Client: The target is carbonyl reductase [NADPH] 1 from Lygus hesperus: MPGAPEPLELQVVETLKTNYYALKNVCNALFPLLRPHARVVTLSSIAGHLERMVPGEELRKKFADPDLTEEKLDQLMQDFVRDVKDGSYKEKGWPTVPYTAYAVSKVAASALTRIQHQRFLKDPREDIVINHVHPGYVDTDLVGHQGPLTTDQGAEAPVYAALLPANCKSPRGDFIWHTKEIVDWVNGPCPSAW

The starting binder is this nanobody, numbered sequentially: QVQLVESGGGSVQAGGSLRLSCAASGSGFMVIIMGWYRQAPGKQRELVAAIDFSGSTKYADFVKGRFTISRDNAKNTVYLQMNSLKPEDTAVYYCKASIIPLDGGNRLDDYWGQGTQVTVSS

Computed backbone of the complex, before any changes:
């Protein structure tokens, strides 16, 4: 019987594999090669905004903890998979939107960026800056020109983050909107998708 | 593959109300924006209202508080409550869904419903 929707549990595992674990693996392979003054841009999403997407106050505190480690973040991802499998994820305060897996994966990508920022603050290579960016949504069907952003507009914030001046004090470890503004990832408010 | 099913159109006297529905069905995608557009004969299709996956809304100026867009996340369904209808609201109303595949990109693909006629008589 072709065409059945994928079970949520499988969607969660596949989404985390692509959006979180693969990202972390690339970072771990490439970060040793960075030079002083490197700029790292992680693509997150409006769906990765902590205050907006994670209803559980206790979960939000765990993600926002300045002492959060990769190991604890990995454990949070495993907890999410388990909570989906046993049906308790809504009760535990995980996102309950139809795109739960995507949202959690993007929250995790942003949390990982914050962890990596703290590591770079202690790194002997000076002035390595990492930020997480919501690039906006680009209309790939450009006929009609009625989408939220053009492809050039979707690149503006990532390029801005990649070209920050040497020794900039801000943004560093920050959530950057497609408008180039810094958004408070923990406390919001989260801007709209347009 | 994404399918949009609209309902709720029809005829009403000026001052009346209608409620439009649009359900998105299919798998392998996330719906980022859903919205309603309308097209009267001889005119270009124009935005009426849109809502994103987190509940943020946008309205055309001509709506002026008469219409309310809402979303049922569990059903992937968007609604347009249309109150205080005027003859100039007569048009075919189209549902639009802007989606991304679950590969995590930010590129939108747009899908349109077949349209539902709304007719407001004086």
């Amino acid at each position: 019987m072709p065409g059945a929707p994928e079970p949520l549990e499988l969607q969660v595992v596949e989404t985390l594999k692509t959006n979180y674990y693969a990202l972390k693996n690339v970072c771990n392979a490439l970060f040793p090669l960075l030079r002083p003054h490197a700029r790292v841009v992680t693509l997150s999403s409006i769906a990765g905004h902590l205050e907006r997407m994670v209803p559980g106050e206790e979960l939000r505190k765990k993600f926002a903890d300045p002492d959060l480690t990769e190991e604890k973040l990995d454990q949070l991802m495993q907890d999410f998979v388990r909570d989906v499998k046993d049906g308790s994820y809504k009760e535990k305060g995980w996102p309950t939107v139809p795109y739960t897996a995507y949202a959690v994966s993007k929250v995790a990508a942003s949390a990982l960026t914050r962890i990596q920022h703290q590591r770079f603050l202690k790194d002997p290579r000076e002035d390595i800056v990492i930020n997480h960016v919501h690039p906006g949504y680009v209309d790939t069907d450009l006929v009609g020109h009625q989408g939220p952003l053009t492809t050039d507009q979707g690149a503006e914030a990532p390029v801005y983050a990649a070209l920050l001046p040497a020794n900039c004090k801000s943004p560093r470890g920050d959530f950057i909107w497609h408008t180039k503004e810094i958004v408070d990832w923990v406390n919001g408010p989260c801007p709209s998708a347009w | 593959q994404v399918q949009l099913v609209e309902s709720g159109g029809g005829s009403v006297q000026a001052g009346g109300s209608l409620r439009l529905s649009c359900a998105a069905s299919g798998s392998g995608f996330m719906v980022i924006i859903m919205g309603w557009y309308r097209q009267a004969p001889g005119k270009q299709r124009e935005l009426v209202a849109a809502i994103d996956f987190s509940g943020s809304t946008k309205y055309a100026d001509f709506v002026k508080g008469r219409f309310t867009i809402s979303r049922d996340n569990a059903k992937n369904t968007v609604y347009l409550q249309m109150n205080s209808l005027k003859p100039e609201d007569t048009a075919v109303y189209y549902c639009k869904a802007s989606i991304i595949p679950l590969d995590g990109g930010n590129r939108l693909d747009d899908y349109w419903g077949q349209g539902t006629q709304v007719t407001v008589s004086s």

Where does it sit?

Consultant: Mostly on target loops, around P98 and Y99, P135 to P148, and C190 to W194, with helical residues including I46, R52 and Y102 also in the site. Its CDR1 meets the target's Y99, CDR2 gathers around W194, and CDR3 runs along G136 to V138. All structures and binding effects here are computed, not measured.

Client: Take the CDR3 mutant G104→Q with L108→N. G104 grazes the target's Y102 and K106, and L108 rests on its Y137 and P148.

Consultant: Predicted affinity is about the same, so the start remains the working design. Q104 finds no stable partner, and N108 only brushes the target's V138. Binder N106 loses a hydrogen bond, but new polar contacts, binder S56 to target W194 and binder K96 to target D139, may compensate.

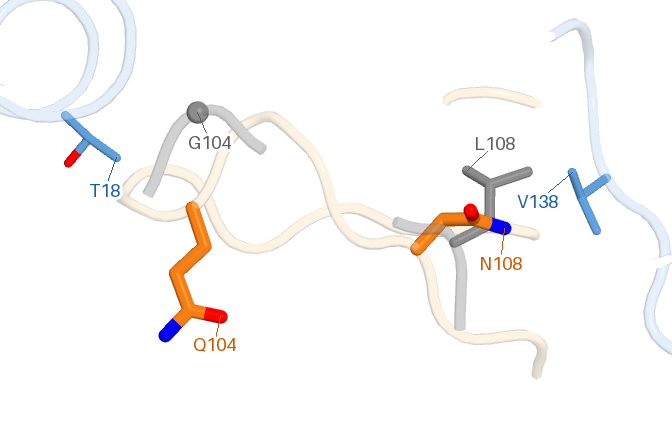
G104→Q and L108→N near target T18 and V138, with old side chains gray, new ones orange and target residues blue. Here and below, any dashes link polar atoms that lie close in one sampled model; the text counts only contacts that most of the models share.

Client: What about S56→I in CDR2? The serine lightly touches the target's R52, S192 and W194.

Consultant: Computed binding hardly moves, and serine stays. Isoleucine packs against the target's S192 and W194, but binder F53 and K58 each lose a contact, which may cancel the gain.

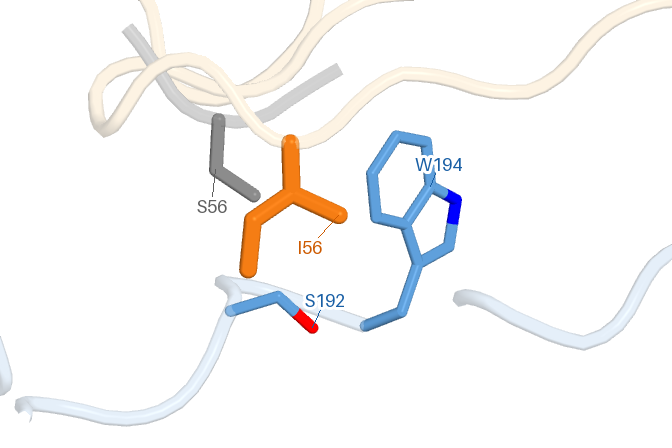
S56→I beside target S192 and W194.

Client: And D52→M with R107→S? Binder D52, in CDR2, lies against the target's A193 and W194 and hydrogen-bonds to the A193 backbone. R107, in CDR3, skims target V138.

Consultant: This mutant is expected to be a far weaker binder and is dropped. Its placement is too uncertain to read contacts from. Methionine cannot reproduce aspartate's hydrogen bonding, a plausible cause, though the edits aren't separated.

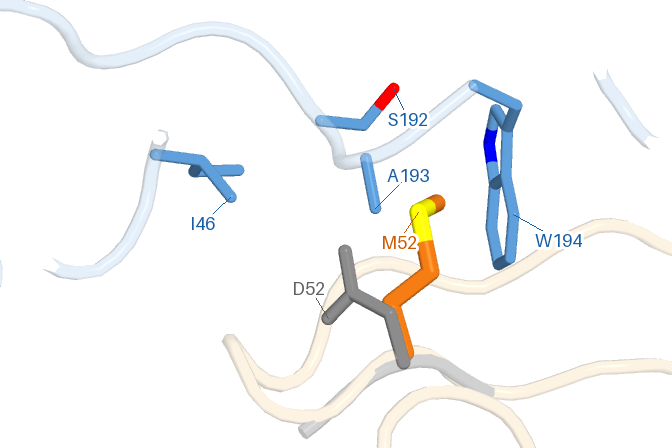
D52→M overlaid on the earlier pose, with target I46, S192, A193 and W194.

Client: Suppose D52→S comes with M30→G? M30, in CDR1, leans on the target's Y99 and Y102.

Consultant: The predicted effect is negative, so neither is kept. Again no reliable pose emerges. Glycine removes a hydrophobic side chain and serine shortens a polar one; either could be responsible.

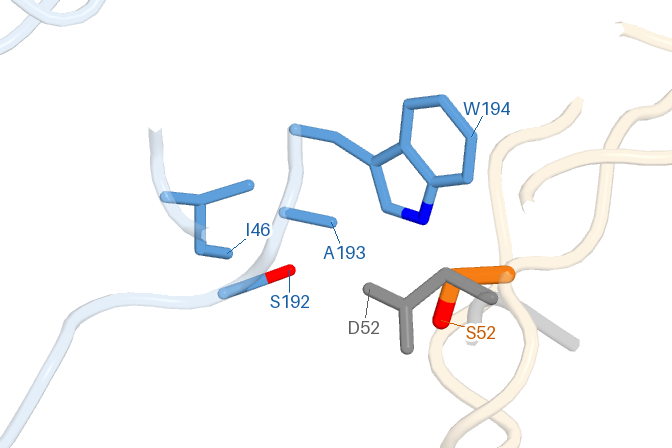
D52→S with target I46, S192, A193 and W194.

Client: How about D109→Y, at a CDR3 position with no steady hold on the target?

Consultant: Computed binding goes up, and this becomes the working design. Tyrosine has no steady contact either, but the pose shifts. Binder D52 gains target S192, binder F53 makes a backbone hydrogen bond to target R52, and binder S54 and N106 each lose a contact. Binder D110 also moves away from the target's D139, so reduced repulsion between acids may contribute.

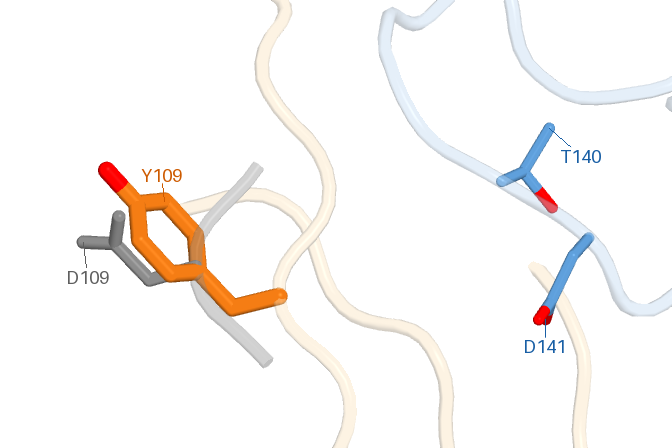
D109→Y near target T140 and D141.

Client: What does F29→P do in CDR1? The phenylalanine only grazes target Y99.

Consultant: It is predicted to diminish binding and is left out. Proline grazes Y99 too. Binder S27 gains a hydrogen bond to target Q11, while binder D52 loses target S192. The contacts give no clear explanation; phenylalanine may support the loop's shape.

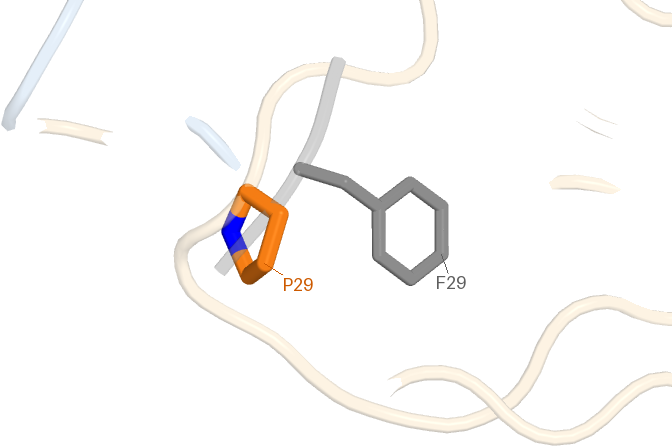
F29→P, with no target residue close enough to draw.

Client: And D52→N alone? The binder's aspartate now touches target S192, A193 and W194, still bonding to the A193 backbone.

Consultant: Predicted affinity is lower, so aspartate stays. Asparagine keeps only the W194 contact. Since the two are similar in size, the carboxylate, a good acceptor for backbone NH groups, seems to matter.

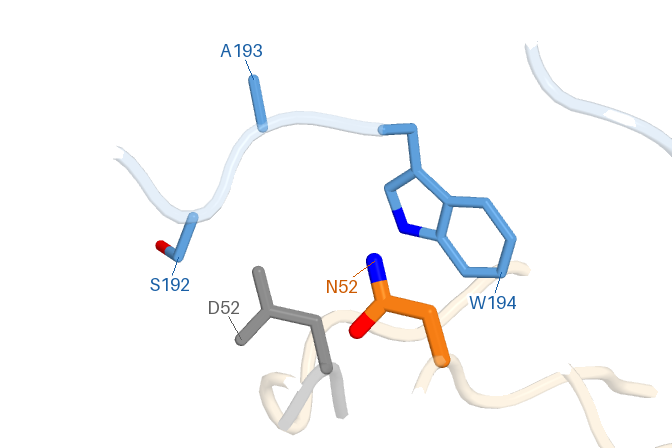
D52→N beside target S192, A193 and W194.

Client: What about S56→D? In the working design, this serine both touches and hydrogen-bonds to target W194.

Consultant: The predicted effect is neutral, and the edit isn't adopted. In a shifted pose, D56 forms a salt bridge with the target's R52 and hydrogen bonds with its A193 and W194. Binder D52 loses its own A193 bond, so one aspartate may simply take over from the other.

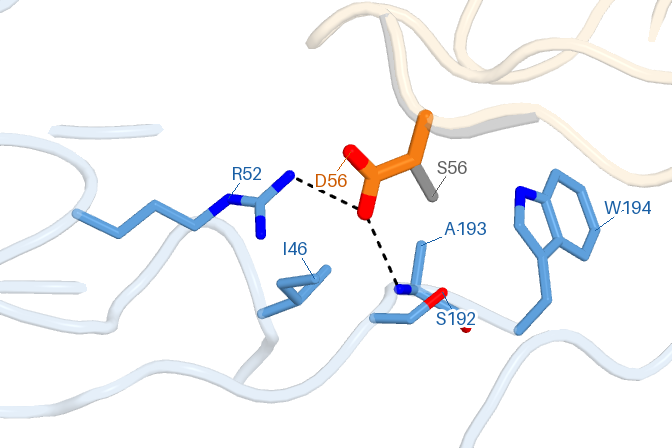
S56→D with target I46, R52, S192, A193 and W194, the old binder overlaid on the new pose.

Client: Consider V31→P in CDR1, where valine has no consistent target contact.

Consultant: That is predicted to boost binding greatly, and it joins the working design. Proline packs against the target's Y99. Its ring suits an aromatic face, and its restricted backbone may also hold CDR1 in a useful shape.

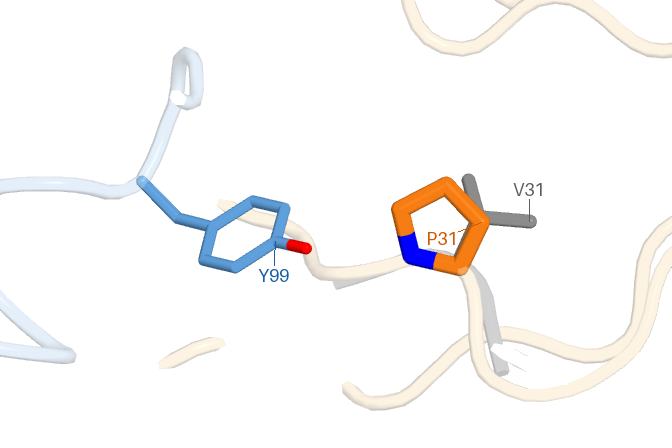
V31→P beside target Y99.

Client: And D103→G in CDR3? This aspartate has no regular partner on the target.

Consultant: Computed binding is essentially unchanged, so the working design stands. Glycine has no partner either, suggesting the side chain contributes little.

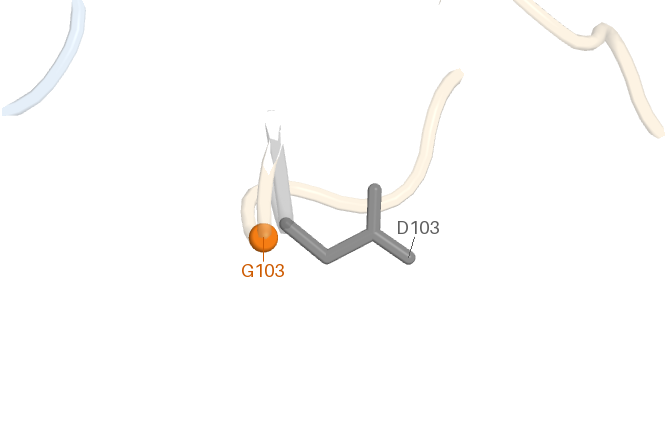
D103→G, with no target residue within drawing range.

Client: What about N106→G? This CDR3 asparagine lies on target Y137, hydrogen-bonds to the G136 backbone, and pairs backbone to backbone with V138.

Consultant: Predicted affinity is much lower, and the edit is discarded. The pose shifts, and glycine merely brushes target Y102. It could in principle keep the backbone pairing, so added flexibility and lost packing probably unseat this stretch.

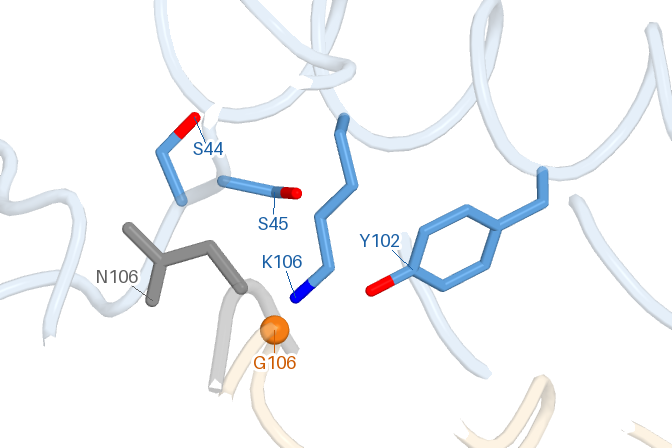
N106→G with target S44, S45, Y102 and K106, the old binder overlaid on the new pose.

Client: How does K58→Y fare? This CDR2 lysine lies against target W194.

Consultant: Computed binding goes down sharply, so lysine stays. Tyrosine reaches the target's Q146, G147 and P148 as well as W194, but the pose shifts. Binder D52 loses target S192 and its A193 hydrogen bond, with no new acid to stand in. The ring's extra contacts apparently cost a better arrangement.

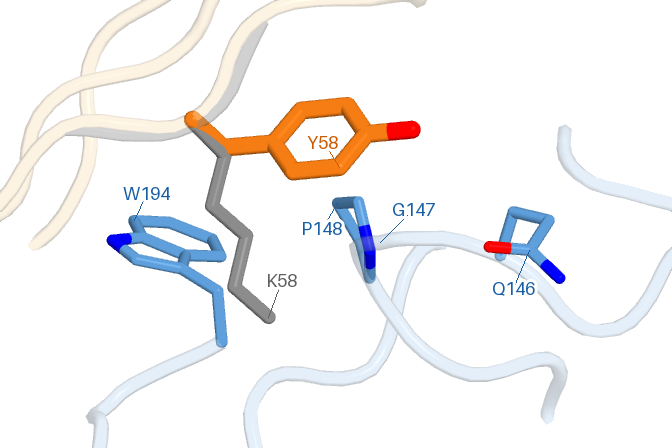
K58→Y with target Q146, G147, P148 and W194, the old binder overlaid on the new pose.

Client: And L108→F? Leucine currently packs against target Y137 and shares a backbone hydrogen bond with V138.

Consultant: The mutant is expected to be a weaker binder and is set aside. Phenylalanine keeps both contacts and adds the target's G147 and P148. That doesn't explain the decline, though a rigid ring might fit awkwardly here.

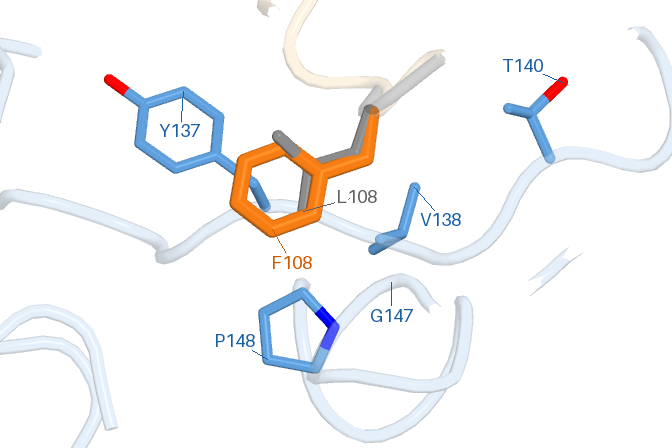
L108→F among target Y137, V138, T140, G147 and P148.

Client: What about N106→T with R107→K? N106 holds the target's G136 to V138, while R107 just reaches V138 and T140.

Consultant: Predicted affinity stays about level, and neither is carried forward. Threonine gives up the target's G136 and Y137 but packs on P135 and keeps the V138 backbone pairing; lysine settles against T140. Set beside the glycine mutant, this suggests the pairing matters more than asparagine itself.

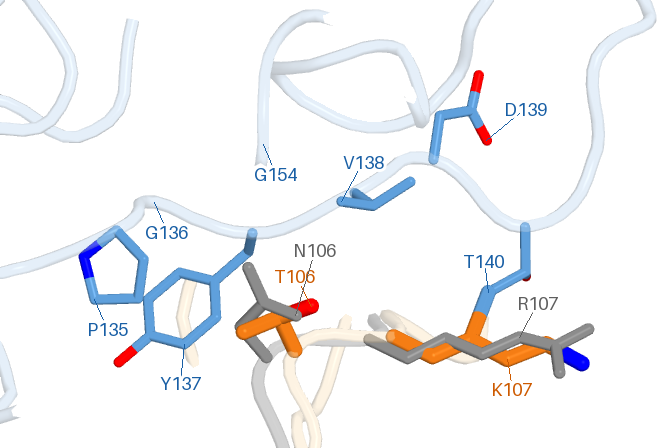
N106→T and R107→K along target P135 to T140, with G154.

Client: Suppose S54→P comes with D103→G? S54, in CDR2, skims the target's R52 and C190 to S192, and D103 has no steady contact.

Consultant: The predicted effect is positive, and both enter the working design. Proline packs against target I46. Binder D52 gains a hydrogen bond to target W194, while binder S56 stops packing against it. G103 remains uninvolved and was neutral alone, so proline is the likelier cause, perhaps by stiffening the turn and adding hydrophobic contact.

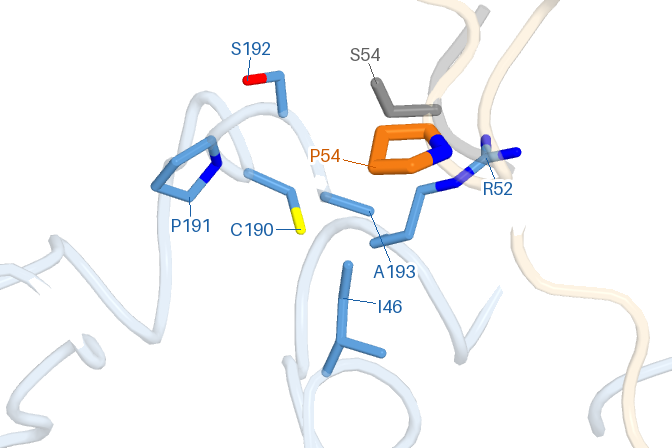
S54→P with target I46, R52 and C190 to A193.

Client: And M30→F with L108→A? M30 now rests on the target's A47 and Y99. L108 touches its Y137 and P148 and bonds to the V138 backbone.

Consultant: Together they are predicted to diminish binding, so both are dropped. Phenylalanine keeps methionine's partners and adds target I46, while alanine retains only the backbone bond. Lost leucine packing could be the cost, but the earlier mutant with N108 tolerated that loss, so F30 may be involved.

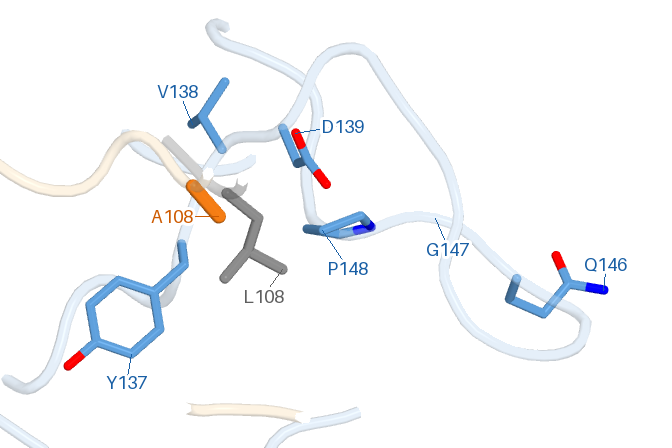
L108→A with target Y137 to D139 and Q146 to P148.

Client: What does D110→E do? This CDR3 aspartate has only a glancing contact with target H145.

Consultant: It has no appreciable predicted effect and isn't kept. Glutamate brushes target V143 instead, apparently leaving the same charge at the interface's edge.

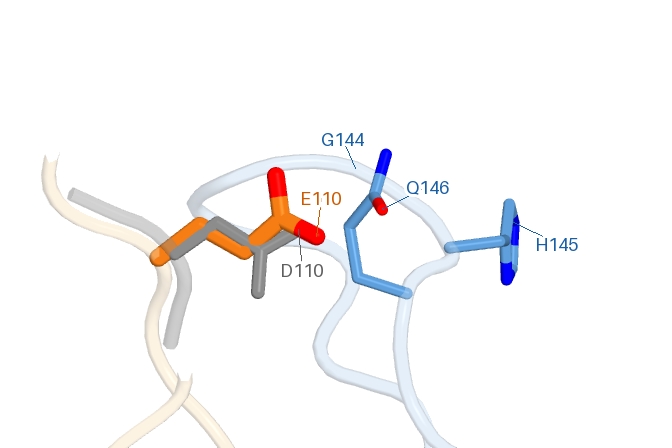
D110→E near target G144, H145 and Q146.

Client: Which design is best overall?

Consultant: The one carrying V31→P, S54→P, D103→G and D109→Y. It is expected to be a far stronger binder than the start, and its interface is modelled with confidence: QVQLVESGGGSVQAGGSLRLSCAASGSGFMPIIMGWYRQAPGKQRELVAAIDFPGSTKYADFVKGRFTISRDNAKNTVYLQMNSLKPEDTAVYYCKASIIPLGGGNRLYDYWGQGTQVTVSS

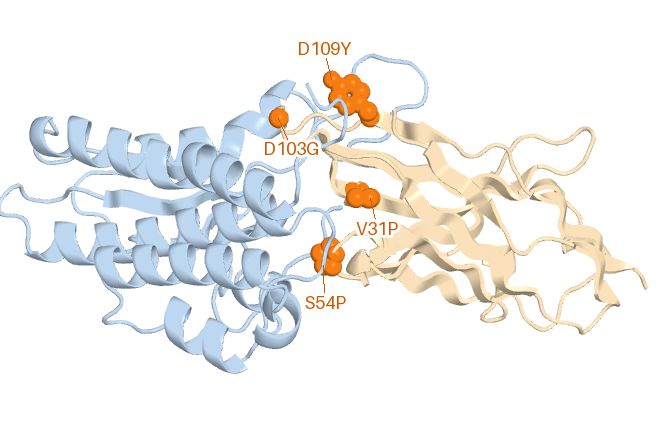
The final complex, target pale blue and binder pale orange, with side chains that differ from the start as orange spheres.

Client: So what does this target want from a binder?

Consultant: The predictions favor three contact areas. Around the target's A193 and W194, they favor aspartate at binder position 52, supported by I33, S56 and K58.

At the target's I46, A47 and Y99, they favor hydrophobic side chains, the binder's M30 and F53, with prolines at 31 and 54. P31's contact with Y99 isn't evident in the final model, so its value may lie in loop shape.

Along the target's G136 to V138, they favor backbone pairing through binder positions 106 and 108, with asparagine or possibly threonine at 106 and leucine at 108. Binder I32 and I100 help cover target Y137. Tyrosine is preferred to aspartate at binder 109, and finally rests on target T140, while 103 and 110 seem tolerant.

The predictions argue against replacing the binder's D52, and against proline at 29, glycine at 106, tyrosine at 58 or phenylalanine at 108. Those two aromatic edits add contacts yet lower predicted affinity, so extra bulk is best avoided there.